# Mutating a nanobody against (R)-specific enoyl-CoA hydratase

The target, (R)-specific enoyl-CoA hydratase: MSNIHIGASASWSKTITMADIRAFAALTGDENPLHVDEAFAQTTRFGRPIAHGMLVASLISTVLSRRLPGPGTIYLSQSLDFVRPVYPGDTITALVEVIEIRDDKPVVTLITRCVNQHGEEVVRGRAVVLAPRT

The starting nanobody, numbered sequentially along its chain: EVQLLESGGGEVQPGGSLRLSCAASGFTISDAFLSWYRQAPGKQREWVSVIALDGTTTYAESVKGRFTISRDNAKNTLYLQMSSLRAEDTAVYYCTSKDLRGLDVDKSPTYWGQGTLVTVKP

Predicted complex (target, then binder):
């Protein structure tokens, strides 16, 4: 498996589309008009529909499970701050960086963030995961 | 001092190809979030492509399948290979870098090159 060490990092990118937002709303039941109703969204300070913060943050899970620590990773906890809106058409890169590895268990703490195509942070936080056995 | 220098622009016929280069100095490009942007006359600057620290690449829908971003870490150089060029690809192309590692991404500056002009004849 991957060589997990302090400072190791990985990323995953996706363009968030209106179709993705509608699919997430349908799947989860979060049909807040801010996300799915263009007329309502135009009345807000955003002026357009925005992606669910949780949809955007879900890309962190993709990085953890596909890249670092990789397949078999078990999510234990995740903190999230939603710091900028994400609009349909934005390309979001989720990034993770290892900051702590327990001595007694394969428990890994990572800084996690999502940035847009301009390098502006849209989500920040930390994850604690159980890394797969080597 | 961080510097980015684009080259490789020029005139090309529709359907043609060009390769843009961005020579970087003052930092190691494998440590950075590297992008191409473009700006056509009278238009807003638009994002074209990004290559993330781990080499993952992503493209604007308008160029997907036609443009390829890449980097050569030994030469500290970013590239944009453009093919199947169209009149709407005419623009000044800019490379950018931002270091997204560490504790405070918002305090990490974005550096811009001066740009290189690509003209696709009608």

All structures and outcomes here come from computation, not laboratory measurement.

1. The first step makes D54V in CDR2 of the starting nanobody, the initial template. D54 lies against target S11 and hydrogen-bonds to its side chain and backbone. Predicted binding is weaker, and the template stays. The variant cannot be placed reliably, perhaps because valine's side chain cannot form those bonds.

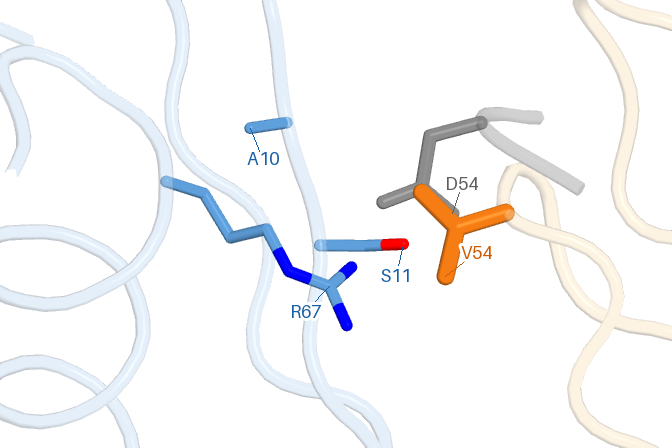
D54V near target S11 and R67, with the old side chain gray, the new one orange and target residues blue. Each close-up shows one of several predicted models, with close polar atoms joined by dashes; some don't hold up in repeat predictions, and the text doesn't count them.

2. L100F and V105L enlarge two CDR3 side chains. L100 rests on target L95 and V115 and bonds through its backbone to target R113, which V105 also touches. Predicted affinity decreases, and both mutations are dropped. No dependable pose emerges; either larger residue may crowd the target's strands.

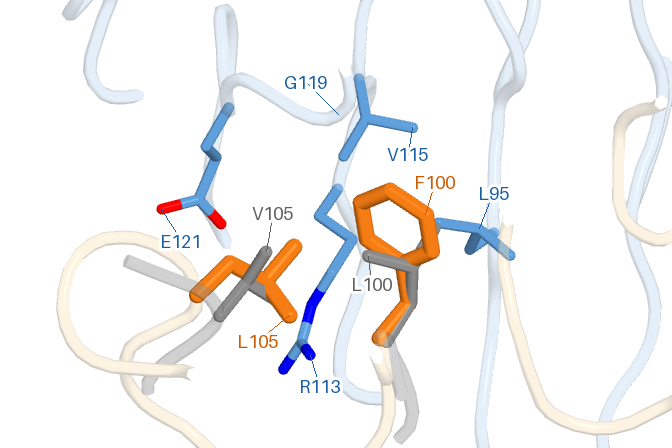
L100F and V105L beside target L95, R113 and V115.

3. T56S in CDR2 accompanies L103A in CDR3. T56 hydrogen-bonds to target R67, while L103 grazes target I111 and R113. The modelled interface is essentially unchanged, so the template stands. S56 has no steady partner and A103 only brushes R113, suggesting that neither original side chain is essential here.

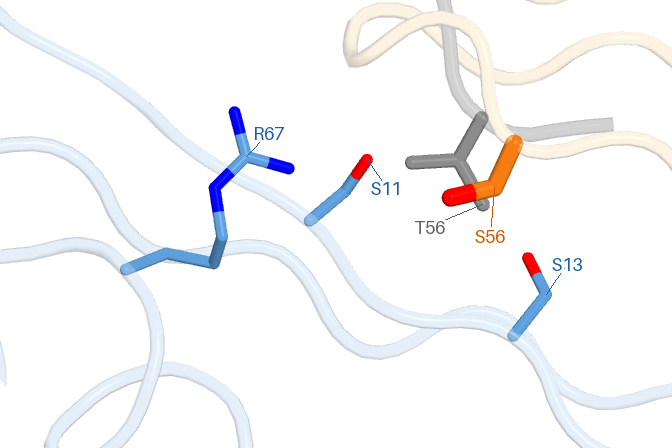
T56S near target S11, S13 and R67.

4. F33L replaces a CDR1 ring that sits against target T93, V115 and G119. Predicted affinity increases greatly, and this variant becomes the template. L33 touches the target only lightly. Elsewhere, binder V50, D54 and L100 gain packing against target Q117, S13 and T93, respectively, while binder T58 loses its packing on T91 and L100 leaves L95. The smaller residue may let the surrounding loops settle more favorably.

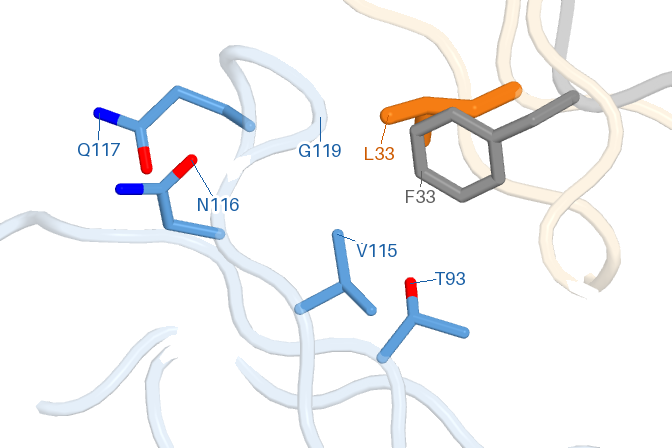
F33L among target T93, V115, Q117 and G119.

5. This step combines A52Y in CDR2 with L100N and G102Q in CDR3. A52 skims target S13 and T93, L100 covers target T93 and V115, and G102's backbone bonds to target E97 and R113. The modelled interface deteriorates sharply, and the mutations are discarded. Without a reliable pose, crowding by tyrosine, lost hydrophobic contact and lost glycine flexibility all remain possible causes.

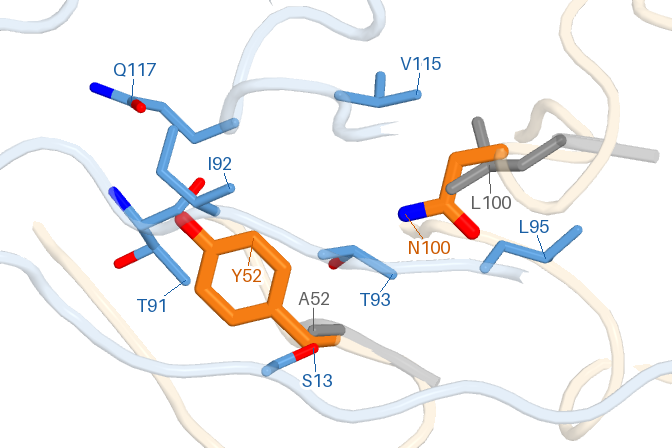
L100N and A52Y, overlaid on the template's pose, near target S13, T93 and V115.

6. A32R and L33F in CDR1 join T58N in CDR2. A32 has no steady contact, L33 brushes target T93, N116, Q117 and G119, and T58 hydrogen-bonds to target T91. Predicted binding is stronger, and all three enter the template. N58 both bonds to and packs against T91, and also bonds to the backbone of target G89. F33 meets Q117 and G119, while R32 finds no lasting partner. The amide's longer reach plausibly helps, although its effect is not isolated.

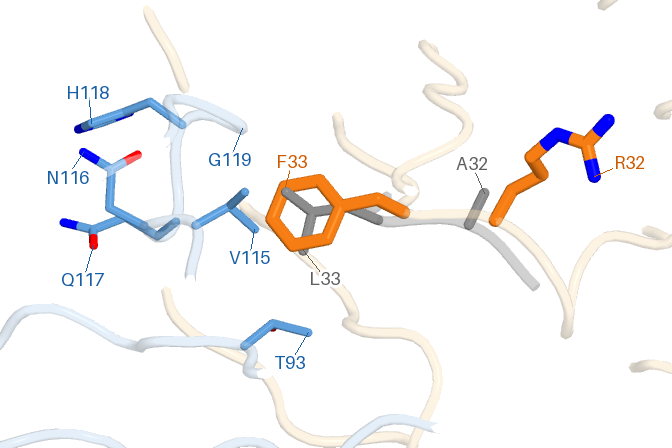
L33F and A32R with target T93, Q117 and G119.

7. R101S, L103W and D104E alter CDR3. R101 lies against target S9 and L95, L103 contacts target I111 and R113, and D104 sits near the like-charged target E121. Predicted affinity decreases steeply, leaving the template in place. S101 only grazes target E97 and R113, W103 still meets I111, and E104 has no steady contact. Losing arginine's long packing surface is one possible cause.

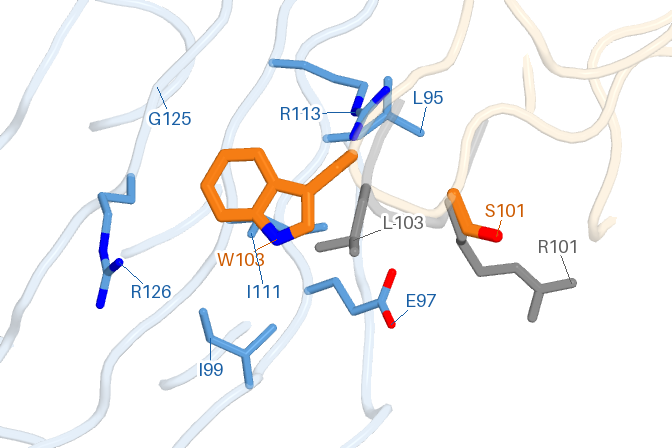
L103W and R101S near target L95, E97, I111 and R113.

8. K98Y and R101P replace two basic CDR3 residues. K98 rests on target G119, and R101 on target S9 and L95. Predicted binding is much weaker, and neither mutation is kept. The pose is uncertain; proline may distort the loop, or tyrosine may be too bulky.

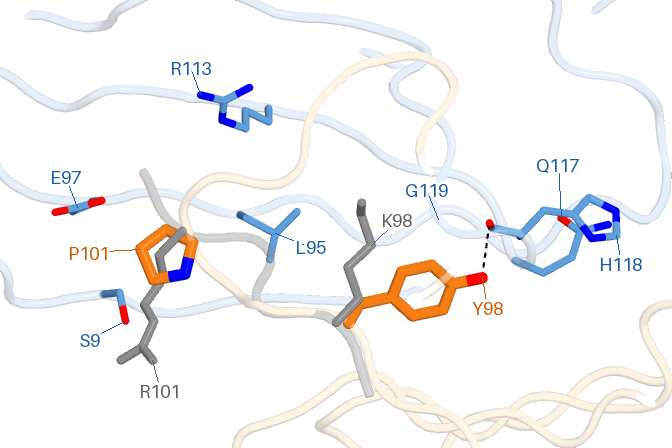
R101P and K98Y with target S9, L95 and G119.

9. F33M, T56S and R101A span all three loops. F33 contacts target Q117 and G119, T56 target S13, and R101 target S9 and L95. The modelled interface deteriorates greatly, so the template is retained. M33 preserves the ring's contacts, but S56 loosens from S13, A101 leaves both partners, and binder N58 stops packing against target T91. Shortening R101 is again a plausible contributor.

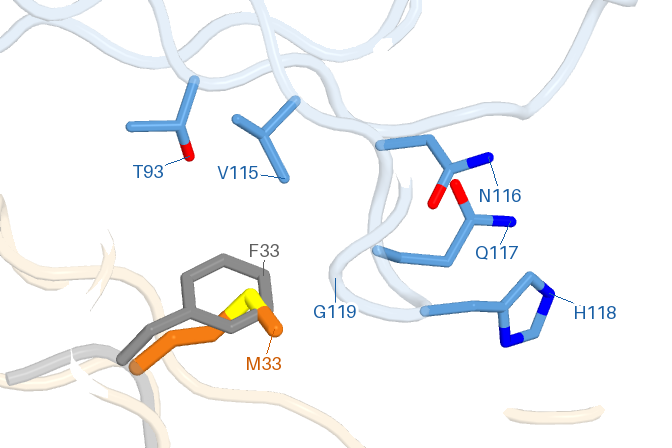
F33M beside target T93, Q117 and G119.

10. L53P changes a CDR2 residue that lightly touches target S11 and L95. Predicted affinity decreases, and the mutation is dropped. P53 brushes target S11 and T93, while binder D54 gains contact with target W12. These contacts do not explain the decline, though proline may constrain the backbone unfavorably.

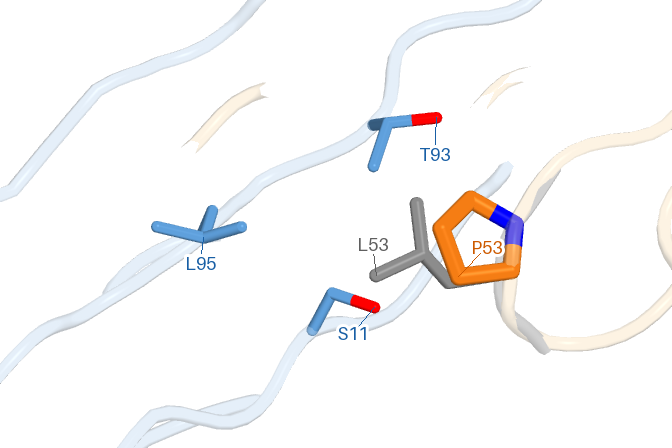
L53P near target S11, T93 and L95.

11. F33N and L103Q exchange hydrophobic side chains for amides. F33 lies against target Q117 and G119, and L103 against target I111. Predicted binding is weaker, and the template holds. N33 only skims target T93, Q103 retains just the backbone bond to target R113, and binder N58 loses its packing on target T91. Polar groups may fit one or both sites poorly.

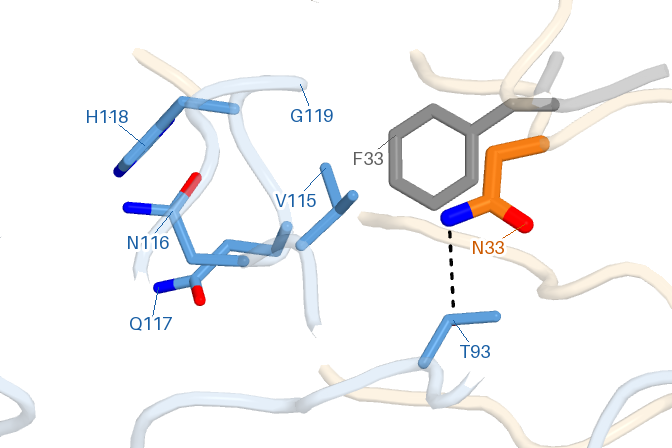
F33N among target T93, Q117 and G119.

12. F33L and L103A revisit those positions, where F33 meets target Q117 and G119 and L103 meets target I111. The modelled interface improves, and both mutations join the template. L33 makes only light contact, A103 keeps the backbone bond to target R113, and binder N58 again loses its packing on target T91. Leucine's solo result in step 4 suggests that it helps here too, but alanine's share is unresolved.

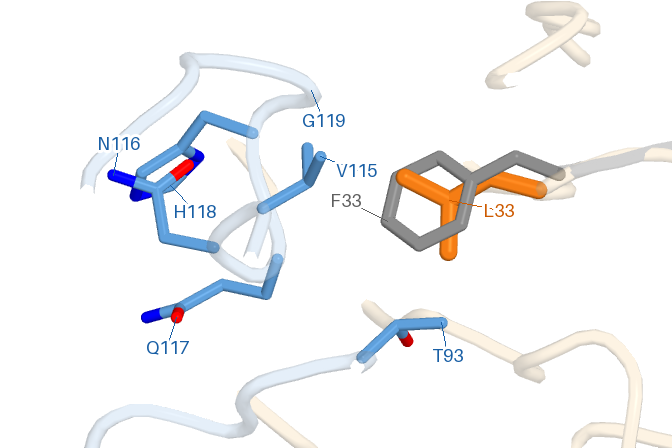
F33L with target T93, N116, Q117 and G119.

13. R101P now comes alone, replacing the side chain that lies along target S9 and L95. Predicted affinity decreases sharply, and arginine stays. P101 has no steady contact, binder L100 loses its backbone bond to target R113, and binder V105 leaves target E121. Gains elsewhere, including a bond from framework Y37 to target H118, do not compensate. Proline probably both removes packing and reshapes CDR3.

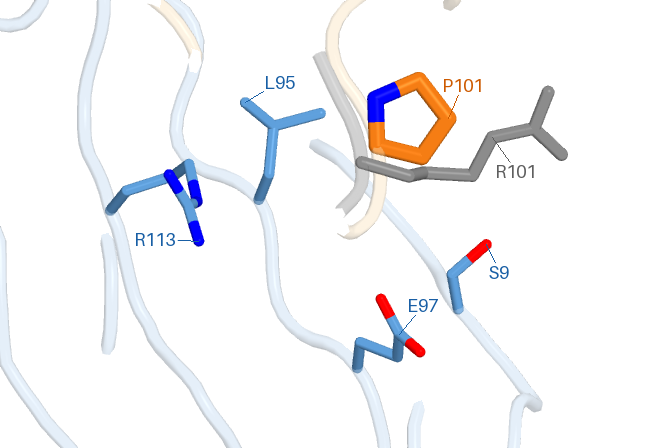
R101P near target S9, L95, E97 and R113.

14. L33T, D54N and D104E come together. L33 grazes the target around Q117, D54 lies against target S13 and bonds to its backbone, and D104 neighbors target E121. Predicted binding is far weaker, and none is carried forward. The variant has no trustworthy pose. Together with step 1, this hints at a need for aspartate at 54, though the other mutations may contribute.

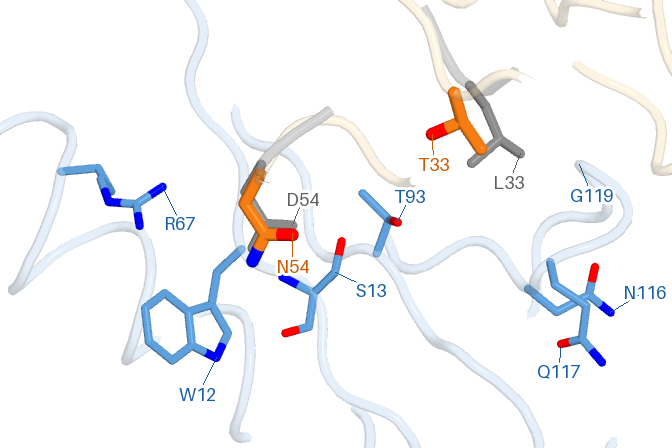
D54N and L33T, overlaid on the template's pose, near target S13, T93 and Q117.

15. V105I adds a carbon to a CDR3 residue resting on target R113 and E121. Predicted affinity is about level, so the template keeps valine. I105 also reaches target V115, but binder D106 loses its bond to the E121 backbone. The two effects may cancel.

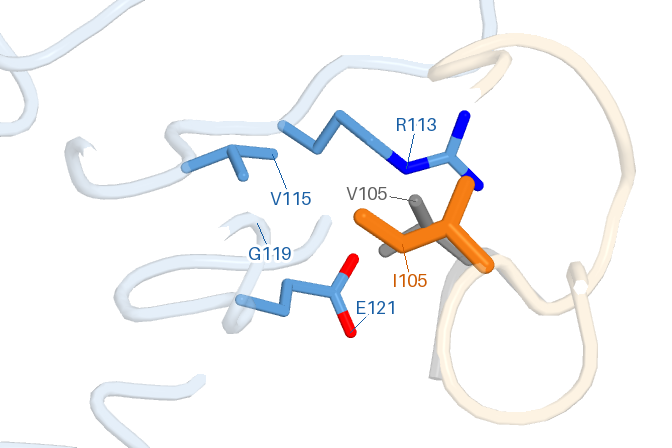
V105I beside target R113, V115 and E121.

16. L33Q, D54S and A103D change one residue in each loop. L33 brushes the target around Q117, D54 engages target S13, and A103's backbone bonds to target R113. The modelled interface deteriorates severely, and the template is unchanged. With no reliable placement, the cause is uncertain, but a polar residue at 33 and the loss of D54 both echo earlier declines.

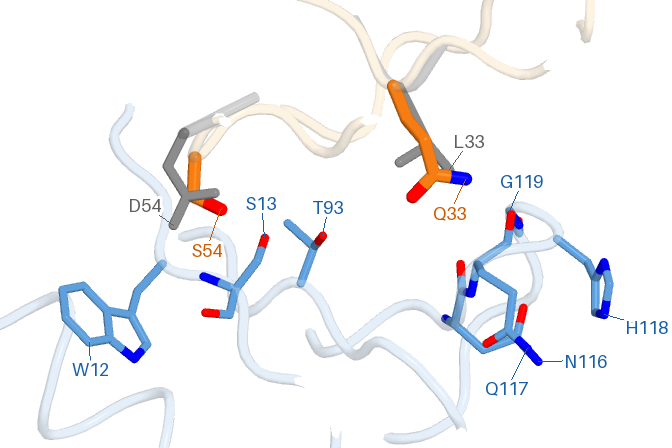
D54S and L33Q, overlaid on the template's pose, near target S13, Q117 and G119.

The best design is the template from step 12. It carries A32R, F33L, T58N and L103A, and its predicted binding is far stronger than the starting nanobody's.

Its sequence: EVQLLESGGGEVQPGGSLRLSCAASGFTISDRLLSWYRQAPGKQREWVSVIALDGTTNYAESVKGRFTISRDNAKNTLYLQMSSLRAEDTAVYYCTSKDLRGADVDKSPTYWGQGTLVTVKP

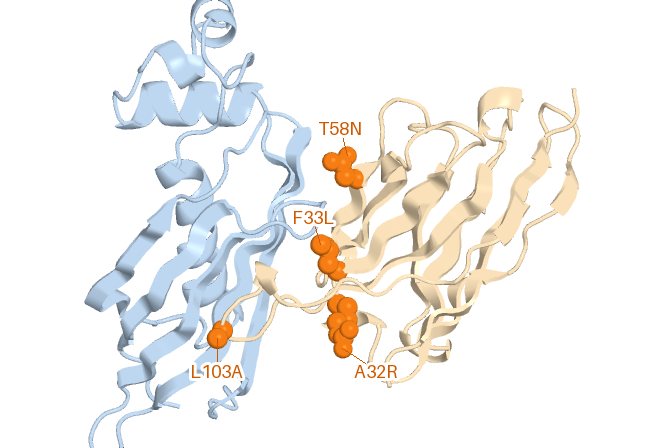
The final complex, with the target pale blue, the binder pale orange and side chains that differ from the start as orange spheres.

The predictions favor a binder whose CDR3 lies across the target's strands. The backbones of binder L100, G102 and A103 bond to target R113, and a small side chain suffices at 103. Leucine at 100 covers target T93 and V115, while a long arginine at 101 reaches target S9 and L95. Valine or isoleucine serves at 105, and binder D106 forms salt bridges with target R84 and R124.

Outside CDR3, the predictions favor aspartate at 54 against target S13 and a medium-sized hydrophobic residue, leucine, at 33. Binder N58 hydrogen-bonds to target G89 and T91, and binder W47 and V50 rest on target Q117. The predictions disfavor replacing binder D54 or R101 and placing proline at 53 or 101. Polar residues at 33 and substitutions at 100 also look unfavorable, although that evidence comes only from combined mutations.